Designing a nanobody against a Vibrio TusA family protein

The target is a Vibrio sulfurtransferase of the TusA family. The site lies across its β-strands and adjoining loops, and includes the start of the chain.

Target sequence: MADNLLDLRSERCPMALLLAKRFIKKHTSNTMIGILVQDKSSCHDIERYIKAQGFAYSIEHDEGECLISLKKDN

Starting nanobody: QVQLQESGGGLVQAGGSLRLSCAASGSTRRLVLEGWYRQAPGKQRELLASIFSGGITNYADSVKDRFTISRDNAKNTVYLQINSLKPEDTAVYYCNSTRGRVGGPPEDYWGQGTQVTVSS

The predicted pose of the binder on its target:
């Protein structure tokens, strides 16, 4: 499922948010998407975007990294 | 390197159940997305269920009400409970685990598969 995971740990704002939006938009409905982020501001910005879109999501924080996991609606 | 070992397959009568296991060993840190696939003879491999380390799951419509994916984080093991089995569920079942890679595409790992055979 490598096509469903995007690793943005080498990116910072604003590029991380732009890449996350593009990745989410390219997937169809009823798809699981994961995004790995190191930059705290980027994690927050991406969460805000996902929340505004109404997707079900969760965020895990581990050793200073964040994993955003989401399911695009049906 | 990550090794995935499937187990729990076998021969079962229609209407029966099995629990498939996928144990990960080796460098298992940051395995964040796991899935179960199956492939019947002459068919394409299909994704059945997937789970993130944080617990979000997804299911193929064909199995949504009969299959349940779960994860035991302490054991680095992913399970697939397969209920109300039908002859058309006969296939090799594969687990897949995915890890992020900084500066590159994610890494996919596959098990060797476990056979499930459902007799009528």
């Amino acid at each position: 499922m490598a096509d469903n995971l995007l690793d943005l740990r080498s990116e910072r704002c604003p590029m991380a948010l732009l890449l996350a939006k593009r990745f989410i938009k390219k997937h169809t409905s009823n798809t699981m998407i994961g995004i790995l982020v190191q930059d705290k501001s980027s994690c927050h910005d991406i969460e805000r975007y996902i929340k505004a879109q109404g997707f079900a999501y969760s965020i895990e924080h581990d050793e200073g990294e964040c994993l955003i996991s989401l399911k695009k609606d049906n | 390197q990550v090794q995935l070992q499937e187990s729990g397959g076998g021969l079962v009568q229609a209407g029966g159940s099995l629990r498939l296991s996928c144990a990960a060993s080796g460098s298992t840190r940051r395995l964040v997305l796991e899935g179960w696939y199956r492939q019947a003879p002459g068919k394409q491999r299909e994704l059945l269920a997937s789970i993130f380390s944080g617990g979000i799951t997804n299911y193929a419509d064909s199995v949504k009400d009969r299959f349940t994916i779960s994860r035991d984080n302490a054991k680095n093991t992913v399970y697939l409970q397969i209920n109300s089995l039908k002859p058309e569920d006969t296939a090799v079942y594969y687990c897949n685990s995915t890890r992020g890679r900084v500066g590159g595409p994610p890494e996919d790992y596959w098990g060797q598969g476990t056979q499930v055979t459902v007799s009528s």

All complexes here are computer models, and every binding outcome is predicted from them rather than measured. Numbering is sequential along each chain, not by an antibody scheme. Each step makes replacements in the template, the best binder so far, and is compared with it. Residues belong to the binder unless assigned to the target.

1. What happens with p.Ser50Asn + p.Ile56Gly in CDR2 and p.Asn96Tyr + p.Arg99Lys in CDR3? Prediction: it binds far more weakly, and the template stays. The variant has no reliable placement, so its contacts are unknown. Glycine removes the Ile56 side chain that lies against target Tyr57, Ser58 and Ser69, a plausible cost, though any of the four could be responsible.

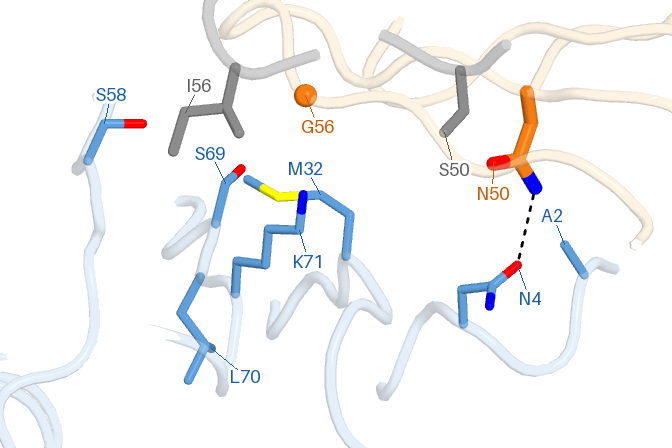
Replacements p.Ile56Gly and p.Ser50Asn near target Met32, Ser58 and Ser69, with old side chains gray, new ones orange and target residues blue. These views use one predicted model apiece and draw its polar contacts as dashes; the text follows the consensus of the predictions, so the two can differ.

2. What does p.Val102Arg do in CDR3? Prediction: binding is about the same, so Val102 stays. Arginine keeps the backbone hydrogen bond to target Asp7, and adds a hydrogen bond to target Gln38 and a salt bridge to target Glu65. Its positive charge also sits near target Arg9, which may cancel those gains.

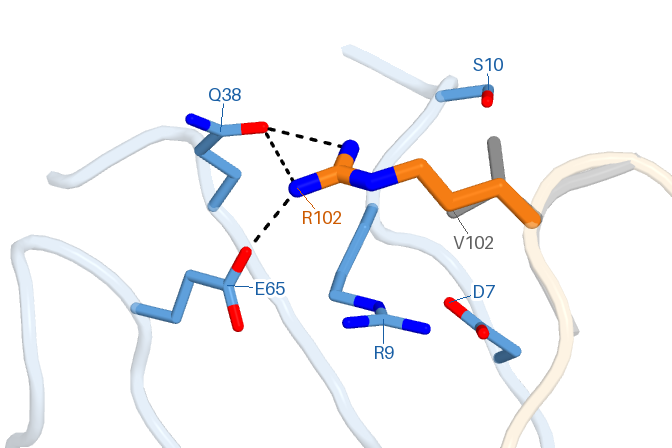
Replacement p.Val102Arg with target Asp7, Arg9, Gln38 and Glu65.

3. How does p.Arg30His + p.Ser53Thr + p.Gly100Ile + p.Pro106Asn, spanning all three CDRs, fare? Prediction: it binds far more tightly and becomes the template. Ile100 packs against target Leu5, Asp7 and Leu36, which glycine only grazes. Asn106 hydrogen-bonds to the target backbone at Ala2 and Leu5, as proline cannot. His30 gives up three salt bridges but avoids target Arg9, touches target Leu36 and hydrogen-bonds to target Glu65. Thr53 keeps the bond to target Glu60. Covering hydrophobic surface and pairing with backbone probably help, but the credit cannot be divided.

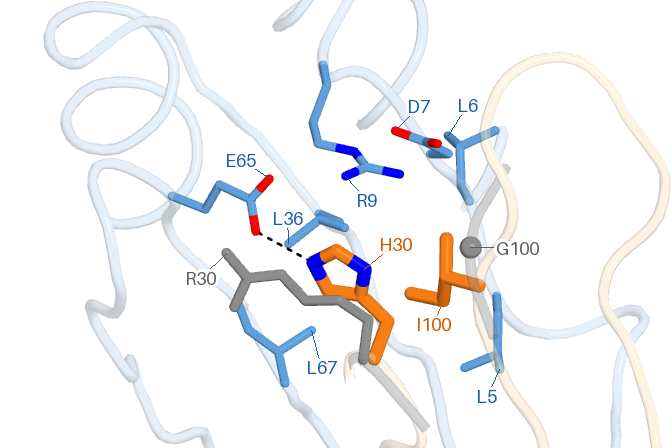
Replacements p.Arg30His and p.Gly100Ile with target Leu5, Asp7, Leu36 and Glu65.

4. What comes of p.Phe52Leu + p.Gly54Leu + p.Thr57Pro + p.Asn58Lys, all in CDR2? Prediction: it binds much more weakly and is set aside. The model finds no dependable pose. In the template, Phe52 covers target Leu5, Met32, Ile33, Gly34 and Ser69, the Gly54 backbone bonds to target Ser58 and Glu60, and Asn58 bonds to target Asn30 and Lys71. Any of these could be disturbed.

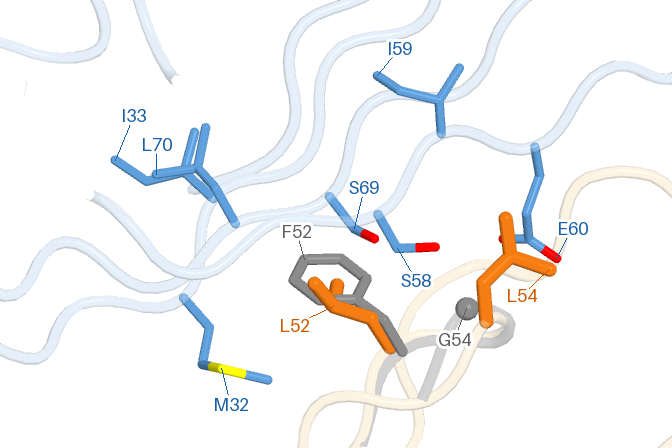
Replacements p.Phe52Leu and p.Gly54Leu, overlaid on the template's pose, with target Met32, Ser58 and Glu60.

5. And p.Leu33Pro + p.Glu34Phe in CDR1, with p.Phe52Ile in CDR2 and p.Asn106Asp in CDR3? Prediction: it binds far more weakly, leaving the template in place. Its position on the target is uncertain. Possible causes include losing the Phe52 ring, straining CDR1 with proline, and losing the amide with which Asn106 can donate hydrogen bonds to the target backbone.

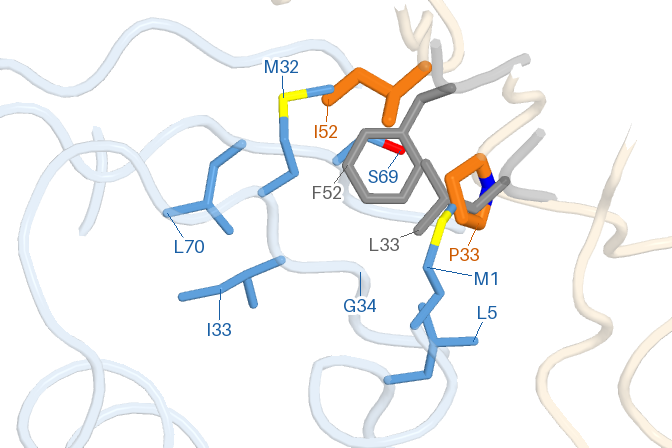
Replacements p.Phe52Ile and p.Leu33Pro with target Met1, Leu5, Met32 and Gly34.

6. What follows from p.Gly54Lys in CDR2 + p.Asn106Phe in CDR3? Prediction: the pair binds much more weakly and is dropped. Lys54 touches target Ser58 and Glu60 without glycine's backbone bonds. Phe106 reaches target Leu5, Leu6, Asp7 and Leu36 but loses asparagine's backbone pairing, and Arg29 loses its salt bridges to target Asp62 and Glu65. The added packing apparently fails to repay these polar contacts.

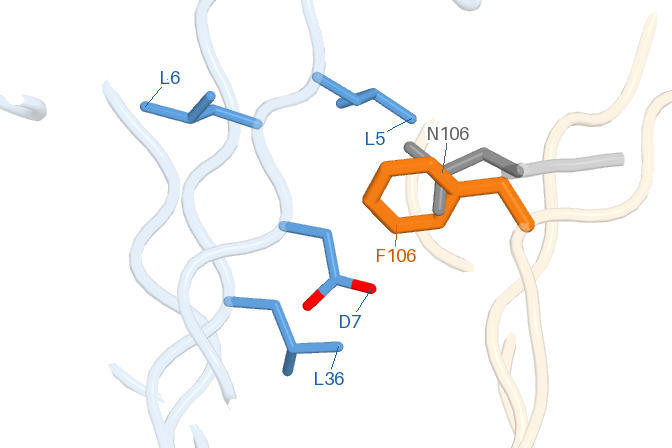
Replacement p.Asn106Phe, with the template overlaid on the new pose, beside target Leu5, Leu6, Asp7 and Leu36.

7. What does p.Val102Arg do in the present template? Prediction: it binds more tightly, and Arg102 is carried forward. The backbone bond to target Asp7 remains, while the longer side chain packs along target Arg9, despite their like charges, and hydrogen-bonds to target Gln38. These contacts also appear in step 2, so they do not explain the different result; the surrounding binder residues presumably matter.

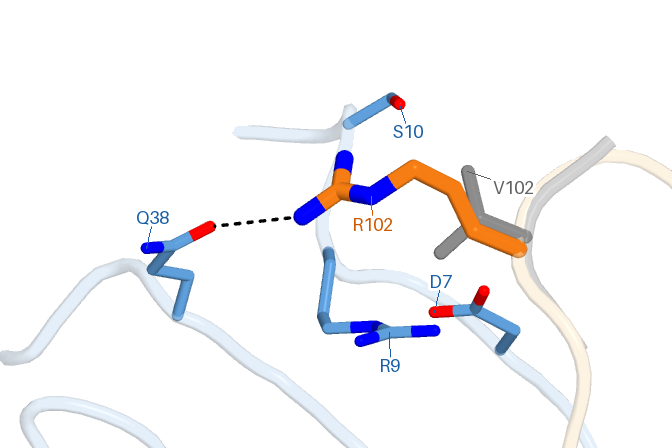
Replacement p.Val102Arg with target Asp7, Arg9, Ser10 and Gln38.

8. How about p.Ile56Leu in CDR2 + p.Asp108Glu in CDR3? Prediction: binding is essentially unchanged, as is the template. Leu56 keeps target Met32, Ala56 and Lys71, trading target Tyr57 and Ser58 for Ser69 and Leu70. The longer Glu108 reaches the backbone of target Ala2, while Gly54 loses its bond to target Ser58. Gains and losses seem to balance.

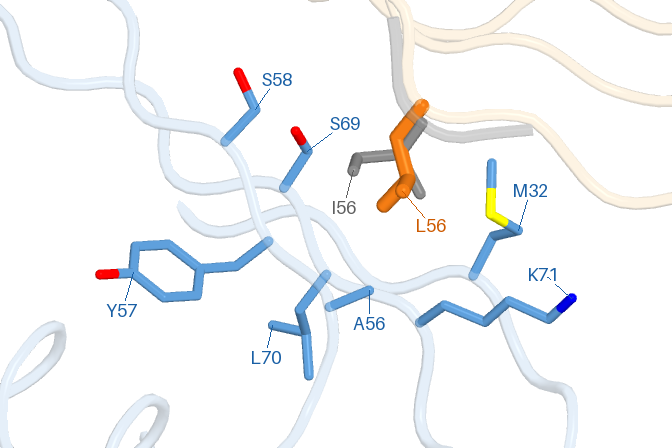
Replacement p.Ile56Leu with target Met32, Tyr57, Ser58, Ser69 and Leu70.

9. What is the effect of p.Glu34Thr in CDR1 + p.Thr98Asn in CDR3? Prediction: the variant binds more tightly and takes over as template. Asn98 packs against target Met1 and Ala2, where threonine meets Ala2 and Leu5. Thr34 only brushes target Met1, whereas glutamate has no stable contact, and framework Tyr37 now packs on that methionine too. Together the replacements may seat the start of the target chain more snugly.

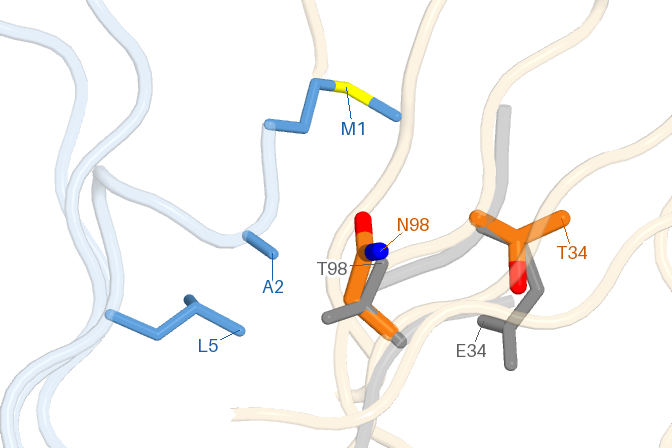
Replacements p.Thr98Asn and p.Glu34Thr with target Met1, Ala2 and Leu5.

10. What does p.Phe52Val do alone in CDR2? Prediction: it binds far more weakly, so Phe52 stays. Valine keeps target Met32 and Ser69 but loses target Leu5, Ile33 and Gly34, and neighboring Thr53 and Gly54 lose their hydrogen bonds. Because target Gly34 has no side chain, it likely leaves a hollow that the ring fills, steadying the whole loop.

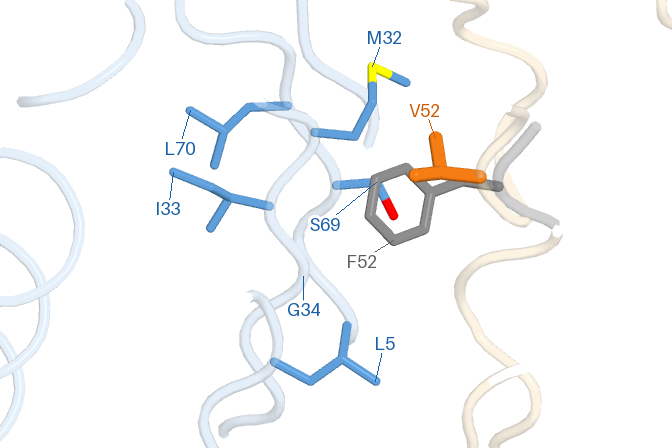
Replacement p.Phe52Val with target Leu5, Met32, Ile33, Gly34 and Ser69.

11. Where does p.Thr53Arg in CDR2 + p.Arg102Leu in CDR3 lead? Prediction: it binds much more weakly and is not kept. Arg53 turns the hydrogen bond with target Glu60 into a salt bridge, but Gly54 loses target Ser58, and Ile56 loses target Leu70 and Lys71. Leu102 contacts target Asp7 instead of Arg9. Arginine may be too bulky at 53, though the change at 102 could also account for the loss.

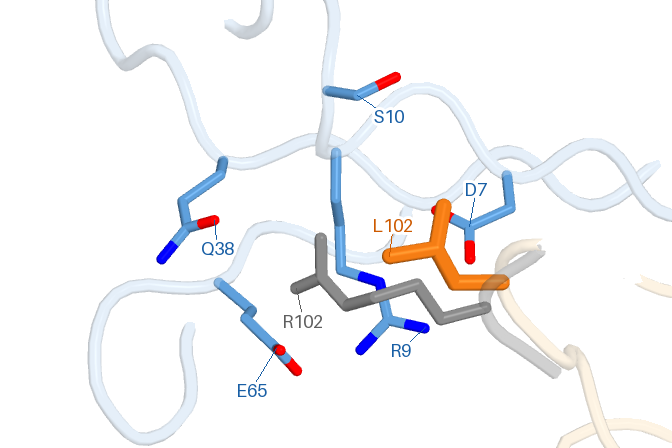
Replacement p.Arg102Leu with target Asp7, Arg9 and Gln38.

12. What of p.Leu33Ser + p.Phe52Leu + p.Ile100Val + p.Arg102Asn, across the three CDRs? Prediction: it binds far more weakly, and the template stands. Each side chain shrinks. Ser33 scarcely reaches target Met1, Val100 loses target Leu36, and Asn102 leaves target Arg9. Leu52 loses the same contacts as valine in step 10, making it a strong suspect.

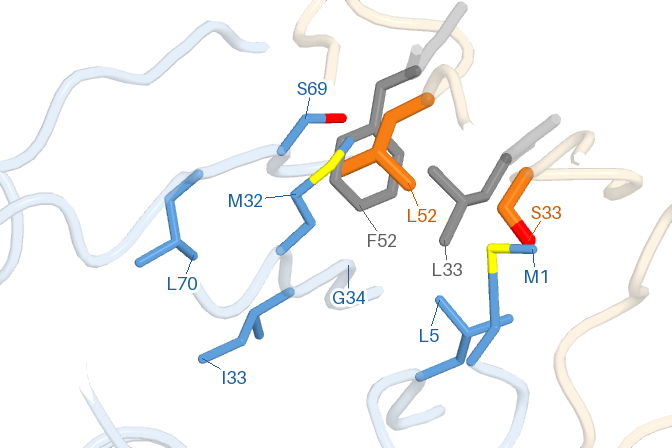
Replacements p.Phe52Leu and p.Leu33Ser with target Met1, Leu5, Met32 and Gly34.

13. What happens with p.His30Arg in CDR1 + p.Asn98Ala in CDR3? Prediction: it binds about equally well, so the template is retained. Arg30 keeps target Leu36 and forms a salt bridge to target Glu65, but approaches the like charge of target Arg9. Ala98 still touches target Met1 and Ala2. Unless opposing effects cancel, neither histidine nor asparagine is essential here.

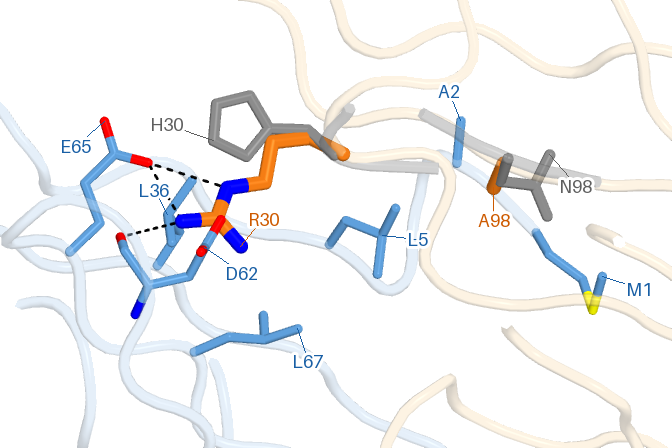
Replacements p.His30Arg and p.Asn98Ala with target Met1, Ala2, Leu36 and Glu65.

14. What if p.His30Arg + p.Thr34Glu + p.Asn98Thr + p.Arg102Val restores four starting residues in CDR1 and CDR3? Prediction: it binds much more weakly and is discarded. Arg30 forms salt bridges to target Asp62 and Glu65, but position 98, Tyr37 and Leu47 all stop packing on target Met1. Since Arg30 is tolerated in step 13, undoing steps 7 and 9 is the likelier cause.

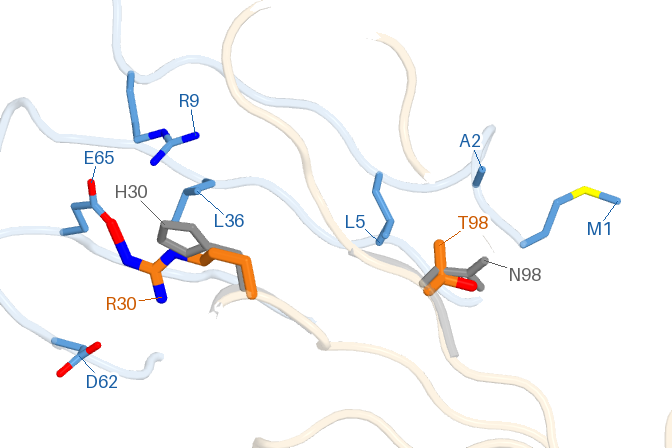
Replacements p.His30Arg and p.Asn98Thr with target Met1, Leu5, Asp62 and Glu65.

15. How does p.Phe52Asn in CDR2 + p.Gly103Asn in CDR3 compare? Prediction: it binds far more weakly, and neither replacement is adopted. Small, polar Asn52 holds only target Met32 and Ser69, and Gly54 loses both backbone bonds. Asn103 makes no lasting contact, where glycine grazes target Asp7. The resemblance to step 10 points toward the missing ring.

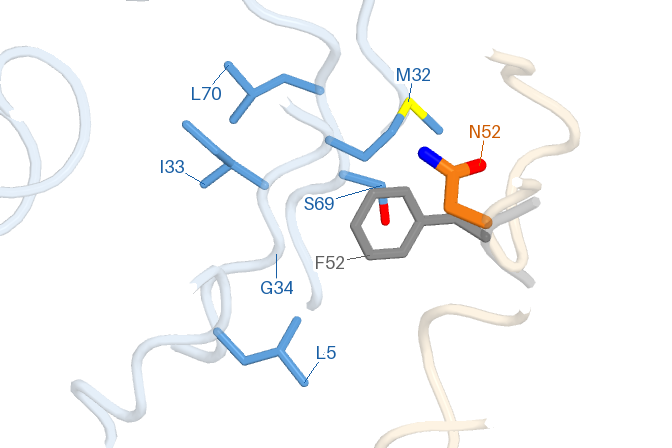
Replacement p.Phe52Asn with target Leu5, Met32, Gly34 and Ser69.

16. What does p.Leu33Met + p.Gly35Ile do in CDR1? Prediction: it binds more weakly, so the template holds. Met33 gives up leucine's packing on target Met1, Ile35 finds no steady partner, and Tyr37 and Leu47 lose that methionine as well. A branched side chain at 35 may take up the room it needs.

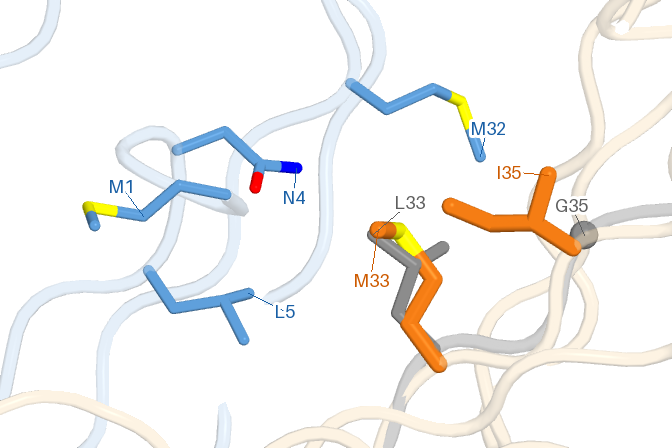
Replacements p.Leu33Met and p.Gly35Ile with target Met1, Asn4 and Met32.

17. What results from p.Val32Ser in CDR1 + p.Thr53Ser in CDR2? Prediction: it binds far more weakly and is left behind. Ser32 hardly meets target Leu5 and Leu67, both of which valine packs against. Ser53 keeps the bond to target Glu60, though Gly54 loses its bond to target Ser58. The lost hydrophobic contact at 32 is the more visible explanation, but neither replacement is tested alone.

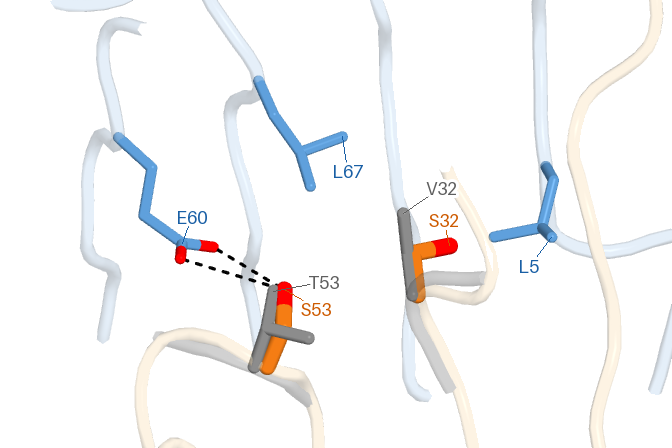
Replacements p.Val32Ser and p.Thr53Ser with target Leu5, Glu60 and Leu67.

The best design overall is the template from step 9, which also carries the replacements of steps 3 and 7. It is predicted to bind far more tightly than the starting nanobody, with a confidently modeled interface.

Final nanobody: QVQLQESGGGLVQAGGSLRLSCAASGSTRHLVLTGWYRQAPGKQRELLASIFTGGITNYADSVKDRFTISRDNAKNTVYLQINSLKPEDTAVYYCNSNRIRRGGPNEDYWGQGTQVTVSS

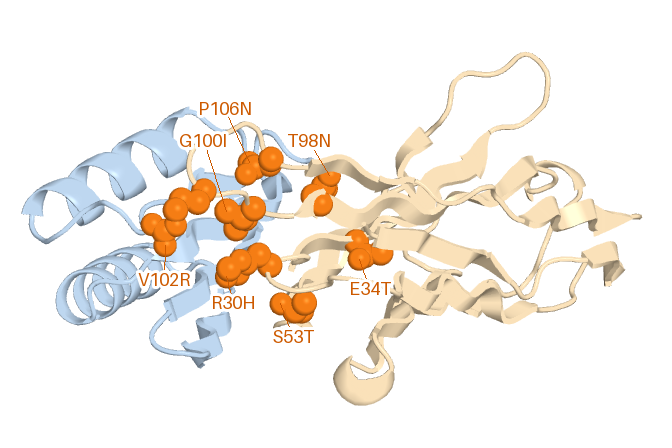
The final complex, with the target pale blue, the binder pale orange and side chains that differ from the start as orange spheres.

What does this target want from a binder? The predictions favor hydrophobic cover for its strands, most clearly the Phe52 ring over target Met32, Ile33 and Gly34. With less direct evidence, they favor Val32 against target Leu5 and Leu67, Ile100 against target Leu5 and Leu36, and isoleucine or leucine at 56. Target Met1 is best accommodated among Leu33, Tyr37 and Leu47, with small residues at 34, 35 and 98.

Around this core, the models favor well-placed polar groups: Thr53 and the Gly54 backbone toward target Glu60 and Ser58, Asn58 toward target Asn30 and Lys71, and Asn106 toward the backbone of target Ala2 and Leu5. Arg29 faces target Asp62, Glu63 and Glu65, position 30 appears to accept histidine or arginine, and Arg102 helps in the right context. The predictions argue against shrinking Phe52 and, more tentatively, against bulk at 35, 53 or 54, a small polar residue at 32, and trading backbone hydrogen bonds for extra packing. An added salt bridge is not by itself a sign of tighter predicted binding.